# Tail terminator and a 90-residue minibinder: an annotated walk-through

The target is Tail terminator.

Target sequence: MSDLLDEDAPDAEDFVICAMASVMACSGEKFSGDEWPFCIVQRVAGADLPDEGIDYPVVQLDFYAPGIQAAKAAANEGHRRMMYLARNLVDINMSDGSIANADYVKTFQKAVKLPYADDLIRRYSARYELGLSYVAV
Starting binder sequence: DEELHLRARRLVIDSLAQLAQQGVSLDEFGRRLDRVVSGETTGEEFVEDYGARFFPEAVLDQWREFLAADAGLVNRLATKYIRAYNAKHQ

Structure prediction before any mutation:
């Protein structure tokens, strides 16, 4: 069992981006194009505990869509996906070809509307804490 | 709750390590734990009829605590680490 803890923690942003890919366009930054809804993921906080072999990132998810109803619906869909990860052992195919899963997922902040400099596009932002073990899959 | 998660994780990892060292089937442990989560058996039946064969009372008390508080959490953790162990050692 202790030899299972000798790896690096999964990349928290890549993990969430890949997990969200099944429900909406998602990345670390907006690329060109008009695909909506869109989700941007960034790690904003969290304690890494290497002696315990676990990372506790806090990730922010920003949901963008034309109009409040569409942006809120995107945030709600994202929340359902994150809670699915919280209640199930879900293997995520990472962008580097590895497989990862989260030990737990907790809502740190449910989605709230934030300002965005666009007349049509609206932004809803949420935060989640994950537990990502150093265990290789 | 990070603190609860760390305690549960520690219990699961240490329990599986002890069973593996003793040559006890980790897959059987996982199957019995699945039965608690499904409601087929109770947490106390798991502890008294199975866990007591391998663990001291202090460890059994922790299993009783977590099976009552969040059996799903310890089951998901056990499933994850059993799979990781099997993949690495089989």
């Amino acid at each position: 069992m202790s030899d299972l803890l000798d790896e690096d923690a999964p990349d928290a942003e890549d993990f969430v981006i890949c997990a969200m890919a099944s429900v909406m366009a998602c990345s670390g930054e907006k690329f060109s194009g008009d695909e909506w809804p869109f989700c941007i993921v960034q790690r904003v906080a969290g304690a890494d505990l290497p002696d315990e072999g676990i990372d506790y990132p806090v990730v922010q998810l920003d949901f963008y869509a034309p109009g409040i109803q569409a942006a809120k619906a995107a945030a709600n869909e994202g929340h359902r996906r994150m809670m699915y990860l919280a209640r199930n052992l879900v293997d995520i195919n990472m962008s580097d070809g590895s497989i990862a899963n989260a030990d737990y997922v907790k809502t740190f902040q449910k989605a709230v509307k934030l300002p965005y400099a666009d007349d049509l596009i609206r932004r809803y932002s949420a935060r989640y804490e994950l537990g990502l073990s150093y265990v290789a899959v | 709750d990070e603190e609860l998660h760390l305690r549960a994780r520690r219990l699961v990892i240490d329990s599986l390590a002890q069973l593996a060292q003793q040559g006890v089937s980790l897959d059987e442990f996982g199957r019995r734990l699945d039965r608690v989560v499904s409601g087929e058996t109770t947490g106390e039946e798991f502890v008294e009829d199975y866990g007591a064969r391998f663990f001291p009372e202090a460890v059994l008390d922790q299993w009783r605590e977590f099976l009552a508080a969040d059996a799903g959490l310890v089951n998901r953790l056990a499933t994850k680490y059993i799979r990781a162990y099997n993949a690495k050692h089989q």

The structures here, and every verdict on whether a swap strengthens, weakens or preserves binding, come from computation and not from measurement.

Step 1. Three swaps go into the starting design, our first parent sequence: Arg10Glu on helix 1, and Arg76Asp and Lys80Pro on helix 5. In the parent, Arg10 forms a salt bridge with target Glu52. Arg76 hydrogen-bonds to the backbone of target Ala86 and lies against Arg87 and Asn88. Lys80 pairs with target Asp103 and hydrogen-bonds to Asn101. Under these swaps, the predicted affinity of this binder moves downward, and the parent stays. The model offers no dependable placement for the variant. Two salt bridges to acidic target residues are lost, which probably hurts, though the three swaps can't be separated.

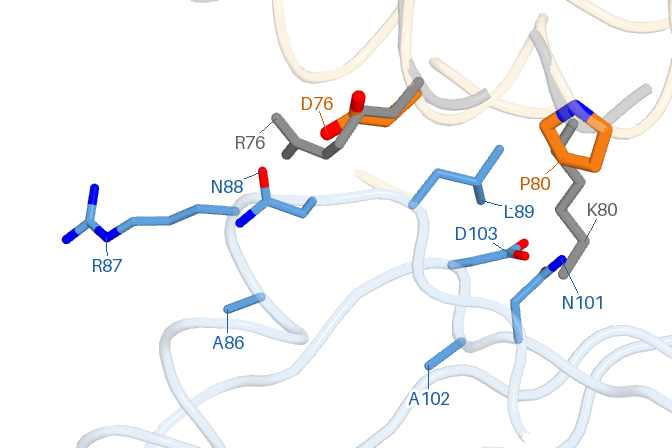
Arg76Asp and Lys80Pro near target Ala86, Arg87, Asn88, Leu89, Asn101, Ala102 and Asp103, with the variant laid onto the earlier pose; old side chains are gray, new ones orange and target residues blue. These views use one predicted model apiece and draw its polar contacts as dashes; the description keeps to bonds found in a majority of the models.

Step 2. The next swap is Arg83Gly, on helix 5, where Arg83 forms a salt bridge with target Asp91. If the binder takes on Arg83Gly, its engagement with the target will likely be impaired, so the parent is unchanged. The binding pose becomes uncertain. Glycine has no side chain with which to answer Asp91's negative charge, a likely reason for the loss.

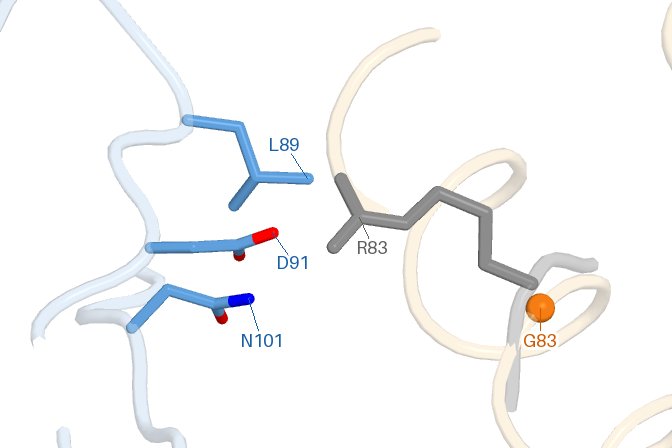
Arg83Gly beside target Leu89, Asp91 and Asn101.

Step 3. The same position now receives Arg83Gln, again replacing the partner of target Asp91. Following Arg83Gln, this binder is predicted to bind the target more weakly, and the parent carries on as it was. Again no trustworthy pose emerges. Glutamine is polar but uncharged, so polarity without a positive charge may not be enough here.

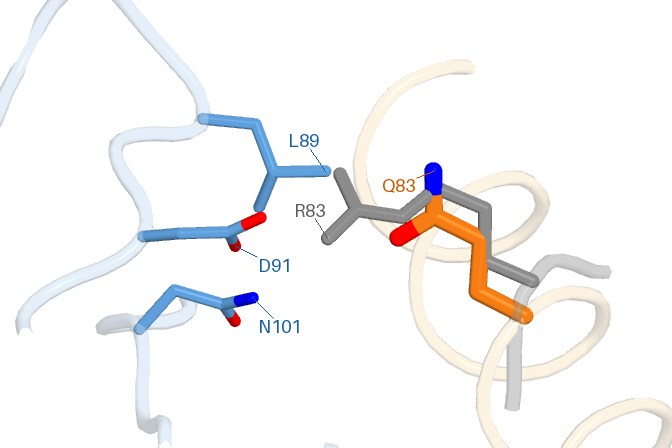
Arg83Gln beside target Leu89, Asp91 and Asn101.

Step 4. Near the end of helix 5, Lys88Ile replaces a lysine that forms a salt bridge with target Asp3, hydrogen-bonds to its backbone and also touches Leu4. Under Lys88Ile, the affinity of this binder is expected to move downward; the parent is kept. The modelled interface can't be placed with confidence. Isoleucine is greasy and uncharged, so it can't replace the lysine's pairing with Asp3, which may explain the drop.

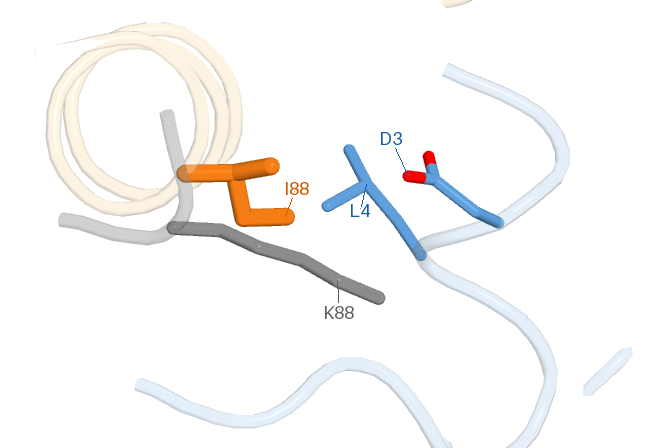
Lys88Ile beside target Asp3 and Leu4.

Step 5. Arg9Glu changes a busy residue on helix 1. Arg9 hydrogen-bonds to the backbone of target Glu52 and Gly53 and to Ser133, rests on Ile54, and forms a salt bridge with Asp103. If the binder takes on Arg9Glu, its engagement with the target will likely be impaired, and the parent remains. The model no longer settles on a reliable pose. The swap reverses the charge facing Asp103, so attraction probably gives way to repulsion.

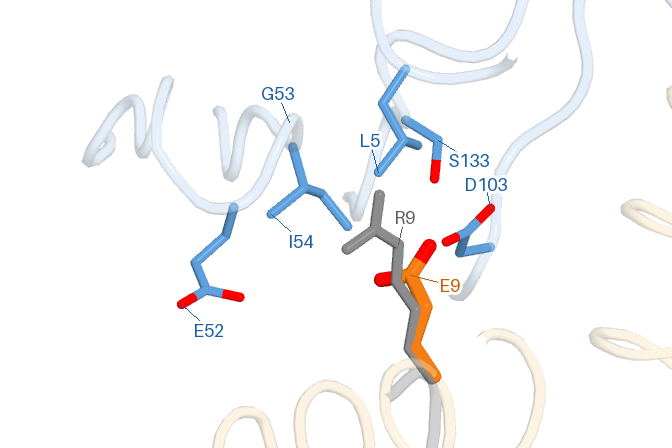
Arg9Glu near target Leu5, Glu52, Gly53, Ile54, Asp103 and Ser133, with the variant laid onto the earlier pose.

Step 6. Glu2Phe falls at the start of helix 1. Glu2 lies against target Tyr56, with its negative charge close to that of Glu129. Following Glu2Phe, this binder is predicted to bind the target more strongly, so Phe2 joins the parent sequence. Phe2 now contacts Ala47, Tyr56, Tyr104 and Glu129. Asp1 gains a hydrogen bond from its own backbone to Tyr104, and His5 gains one to the backbone of Asp103. An aromatic ring probably suits the neighboring tyrosines better than a charge that Glu129 repels.

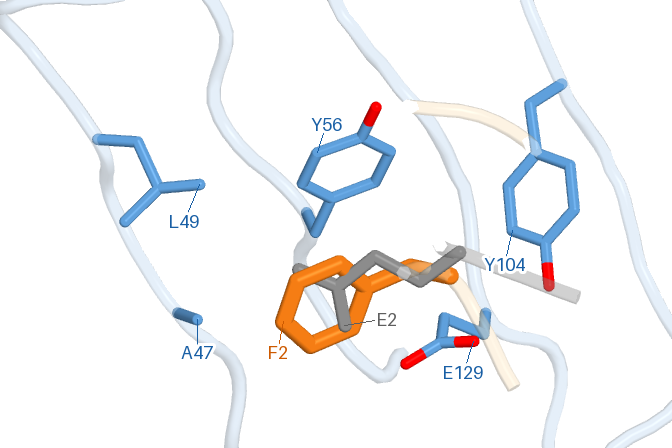
Glu2Phe among target Ala47, Leu49, Tyr56, Tyr104 and Glu129.

Step 7. Three swaps arrive together: Asp1Asn, Leu6Ile and Lys88Glu. Asp1 bonds through its backbone to target Tyr104, Leu6 contacts Glu52 and Tyr56, and Lys88 contacts Leu4 and Asp3, bonding to the latter's backbone. Under this trio, the predicted affinity of this binder moves downward, and the parent stands. Asn1 only grazes Tyr104 and Lys106, Ile6 trades Glu52 for Leu49, and Glu88 finds no lasting partner. Putting a negative charge near Asp3 may contribute, but the trial doesn't isolate it.

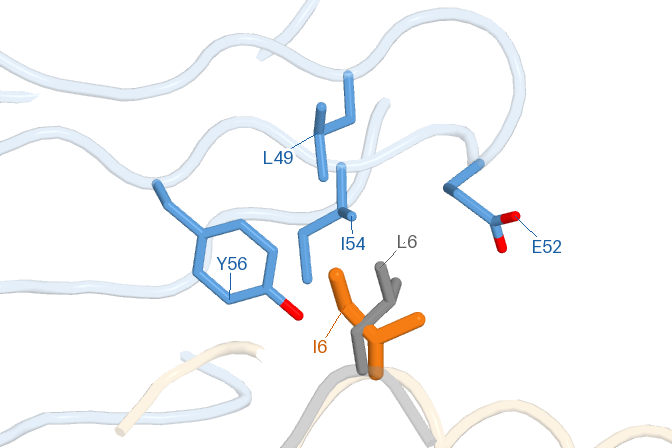
Leu6Ile beside target Leu49, Glu52, Ile54 and Tyr56.

Step 8. Arg9Pro returns to the helix 1 arginine that bonds to target Glu52, Gly53 and Ser133 and pairs with Asp103. If the binder takes on Arg9Pro, its engagement with the target will likely be severely impaired; the parent is retained. No credible pose is found. Proline carries no charge for Asp103, and it also tends to disrupt a helix, so both effects may count.

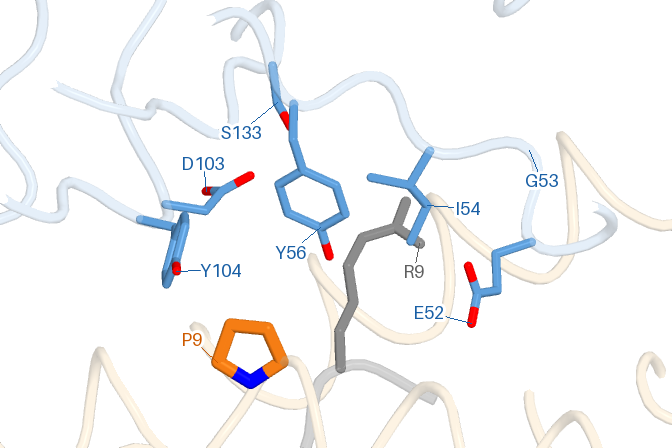
Arg9Pro near target Glu52, Gly53, Ile54, Tyr56, Asp103, Tyr104 and Ser133.

Step 9. His5Ile, Arg9His and Thr79Phe are made together. His5 hydrogen-bonds to target Tyr56 and to the backbone of Asp103, and also touches Tyr104. Arg9 keeps the contacts already described, while Thr79, on helix 5, just brushes Leu89. Following these swaps, this binder is predicted to bind the target far more weakly, and the parent is unchanged. The pose is unreliable. Isoleucine can't make histidine's hydrogen bonds, and histidine is a shorter, weaker stand-in for arginine, but the blame can't be divided.

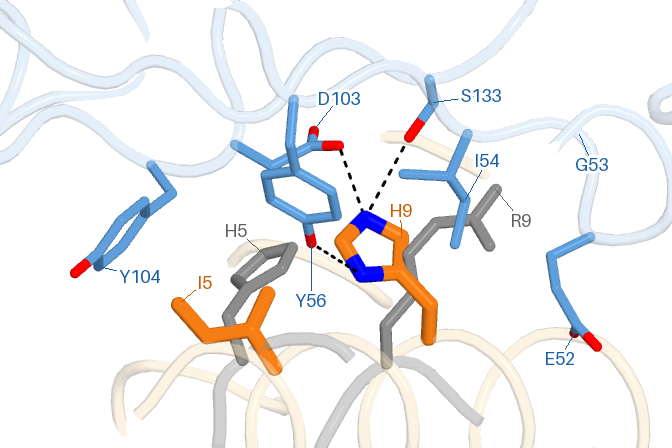
Arg9His and His5Ile near target Glu52, Gly53, Ile54, Tyr56, Asp103, Tyr104 and Ser133.

Step 10. Trp63Phe on helix 4 joins Leu73Asn and Ala84Arg on helix 5. Trp63 and Leu73 have no steady target contact, and Ala84 lightly meets target Leu4, Val135 and Ala136. Under these swaps, the affinity of this binder is predicted to move upward, and all three enter the parent sequence. Arg84 forms a salt bridge with Glu7 and hydrogen-bonds to the backbone of Tyr134. Asn73 merely grazes Asp103, Phe63 touches nothing, and several binder contacts with Met1 disappear. Arg84's new charge pairing is a plausible source of the gain, though not an isolated one.

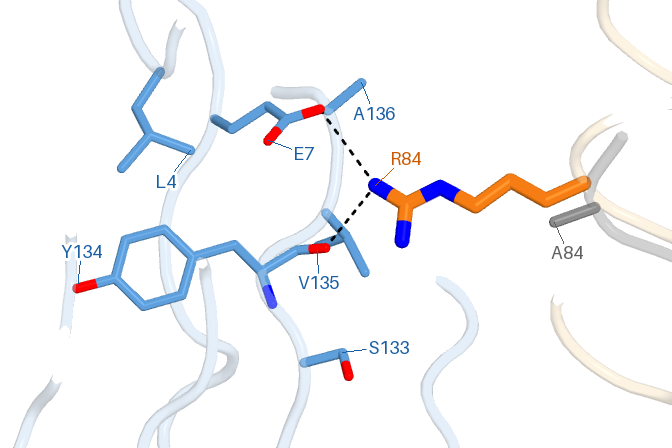
Ala84Arg near target Leu4, Glu7, Ser133, Tyr134, Val135 and Ala136.

Step 11. His5Arg alters helix 1 where His5 bonds to target Tyr56 and the backbone of Asp103 and lies against Tyr104. If the binder takes on His5Arg, its engagement with the target will likely be severely impaired, so the parent stays. The model gives no settled pose. Charge alone would not predict this, with Asp103 so near; losing the aromatic ring beside two tyrosines may matter more.

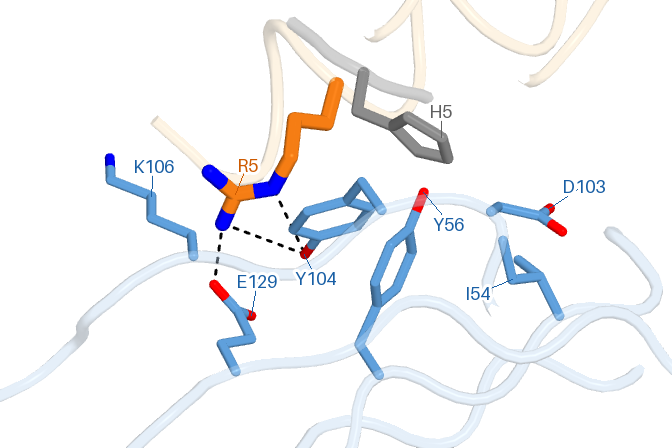
His5Arg near target Ile54, Tyr56, Asp103, Tyr104, Lys106 and Glu129.

Step 12. Leu6Val, Asn73Ala and Arg76Tyr come as a set. Leu6 contacts target Glu52 and Tyr56, Asn73 grazes Asp103, and Arg76 bonds to the backbone of Ala86 and Arg87. Following this set, this binder is predicted to bind the target more weakly, and none of it is kept. Val6 holds the same two neighbors and Ala73 touches nothing. Tyr76 reaches Arg87, Asn88, Leu89 and Asp103 and bonds to the backbone of Ala102. Phe2, however, loses Tyr104 and Glu129. That loss may contribute, but the contacts don't clearly explain the result.

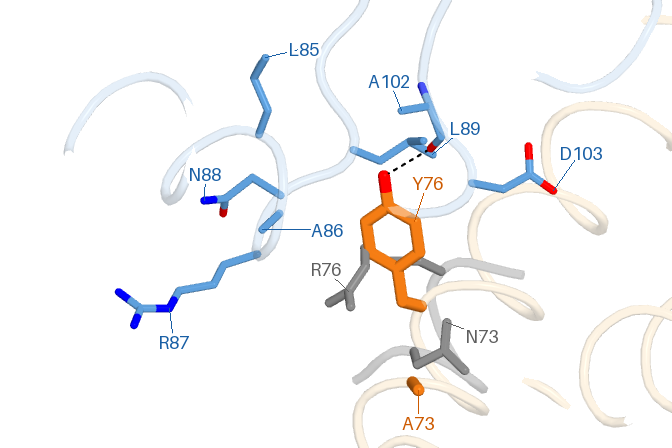
Arg76Tyr and Asn73Ala near target Leu85, Ala86, Arg87, Asn88, Leu89, Ala102 and Asp103.

Step 13. Arg9Tyr is another swap at the residue that pairs with target Asp103 and bonds to Glu52, Gly53 and Ser133. Under Arg9Tyr, the predicted affinity of this binder moves sharply downward, leaving the parent as it was. Tyr9 keeps only the contact with Ile54, and Tyr81 loses its hydrogen bond to Ser133. An aromatic ring can rest on Ile54, but it has no positive charge for Asp103, the likeliest weakness.

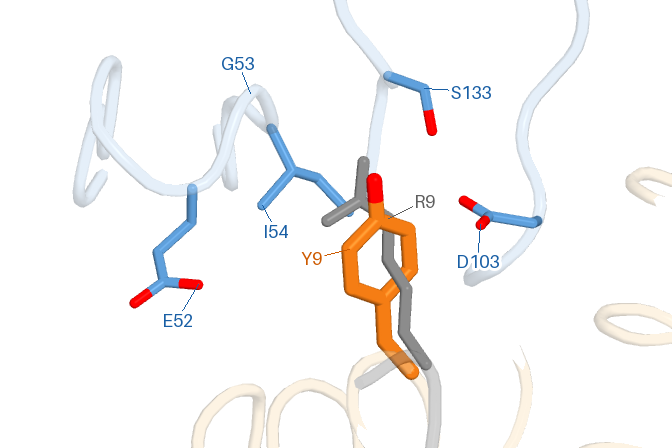
Arg9Tyr near target Glu52, Gly53, Ile54, Asp103 and Ser133.

Step 14. Tyr81His lies on helix 5, where Tyr81 hydrogen-bonds to target Ser133. If the binder takes on Tyr81His, its engagement with the target will likely be greatly enhanced, and His81 joins the parent sequence. Yet His81 itself only skims Asp103 and Ser133. Lys80 regains its contacts with Asn101, while Asp1 leaves Lys106 and Leu77 leaves Asp103. Lys80's contacts may help, but they hardly account for so large a change.

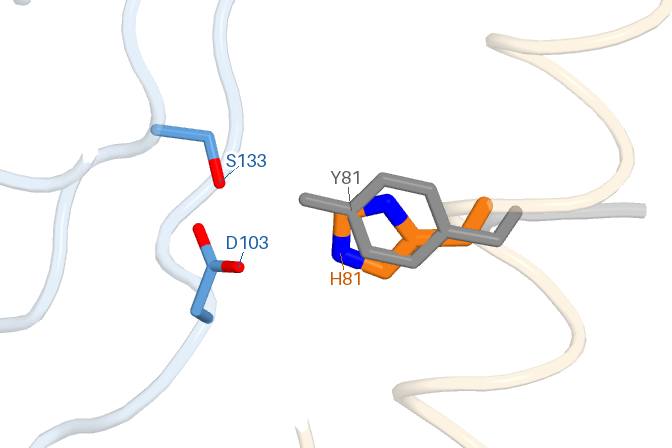
Tyr81His beside target Asp103 and Ser133.

Step 15. Phe2Pro, Leu6Arg and Glu57Gln are introduced together. Phe2 touches target Ala47, Tyr56, Tyr104 and Glu129 and bonds through its backbone to Tyr104; Leu6 contacts Glu52 and Tyr56; Glu57, on helix 4, has no steady contact. Following these swaps, this binder is predicted to bind the target far more weakly, and the parent is kept. Pro2 loses Ala47 and the backbone bond, although Arg6 gains a salt bridge with Glu52. Losing the aromatic ring at position 2 may outweigh that gain.

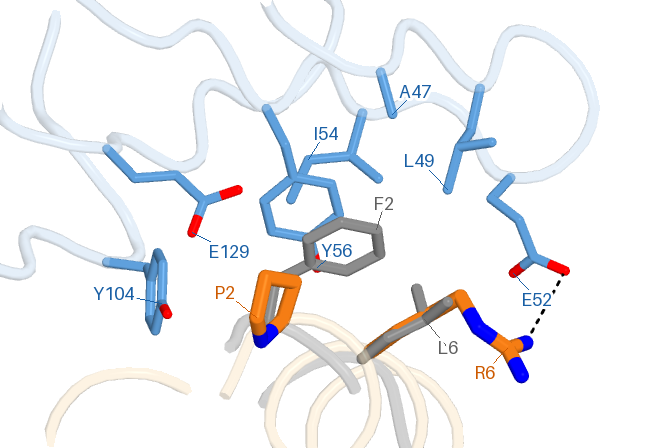
Phe2Pro and Leu6Arg near target Ala47, Leu49, Glu52, Ile54, Tyr56, Tyr104 and Glu129.

Step 16. Asp1Phe, Lys80Phe and Arg83Met are combined. Asp1 bonds through its backbone to target Tyr104, Lys80 pairs with Asp103 and bonds to Asn101, and Arg83 pairs with Asp91. Under this combination, the affinity of this binder is expected to move sharply downward; the parent stays. Phe1 keeps its bond and adds Phe108. Phe80 still touches Leu89, Asn101 and Asp103, but without hydrogen bonds or a salt bridge, and Met83 just reaches Asn101. Two positive charges facing acidic residues are gone, probably a large part of the cost.

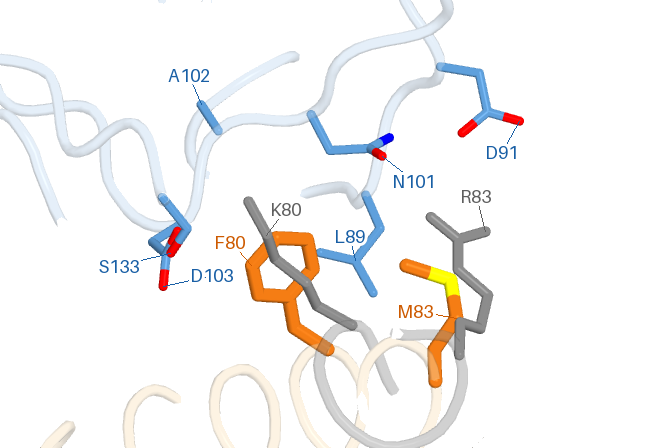
Lys80Phe and Arg83Met near target Leu89, Asp91, Asn101, Ala102, Asp103 and Ser133.

Step 17. Phe2Pro and Leu6Arg appear again, now with Thr42Ser in a loop. Phe2 and Leu6 start from the contacts given in step 15, and Thr42 has no steady contact with the target. If the binder takes on these swaps, its engagement with the target will likely be severely impaired, and the parent is unchanged. Pro2 keeps only Tyr56 and Glu129, while Arg6 pairs with Glu52 and touches Tyr56. The lost aromatic ring is again a reasonable suspect, but Phe2Pro and Leu6Arg are never tested apart.

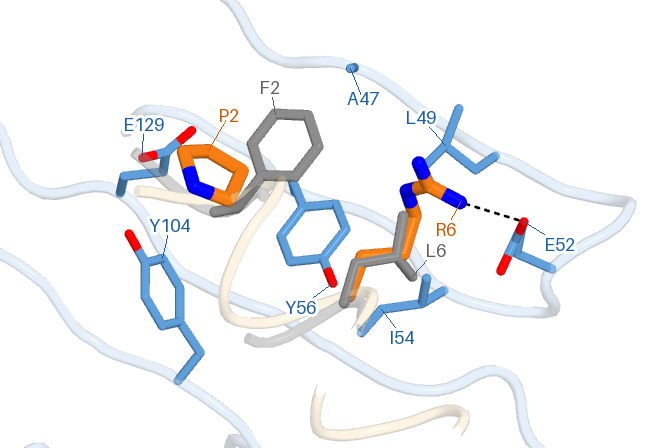
Phe2Pro and Leu6Arg, here alongside Thr42Ser, near target Ala47, Leu49, Glu52, Ile54, Tyr56, Tyr104 and Glu129.

The overall best is the parent sequence left by step 14. It carries Glu2Phe, Trp63Phe, Leu73Asn, Tyr81His and Ala84Arg, and is predicted to bind far more strongly than the starting design.

Final binder sequence: DFELHLRARRLVIDSLAQLAQQGVSLDEFGRRLDRVVSGETTGEEFVEDYGARFFPEAVLDQFREFLAADAGNVNRLATKHIRRYNAKHQ

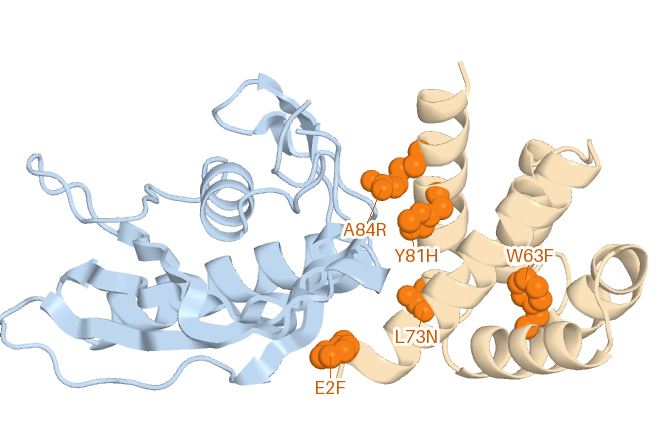
The whole final complex, with the target pale blue, the binder pale orange and the side chains that differ from the start shown as orange spheres.

What does this target want from a binder? The predictions favor two helices, 1 and 5, that bring positive charge to its acidic residues. Position 9 is the clearest case: arginine meets Asp103, and glutamate, proline and tyrosine each fare worse alone. Position 83 wants arginine for Asp91, since glycine and glutamine both fall short. Lysine at 80 seems to suit Asp103 and Asn101, though it was only changed in company. Lysine at 88 was favored over isoleucine in the starting design, but its contact with Asp3 is absent from the final interface.

Near Tyr56 and Tyr104, the predictions favor phenylalanine over glutamate at position 2 and histidine over arginine at position 5. Leucine at 6 looks sound, but its replacements always came with other swaps. Arginine at 84 and histidine at 81 are worth keeping, the first without isolated proof and the second without a clear explanation. What to avoid is negative or uncharged side chains opposite Asp103 and Asp91, and a negative charge beside Glu129.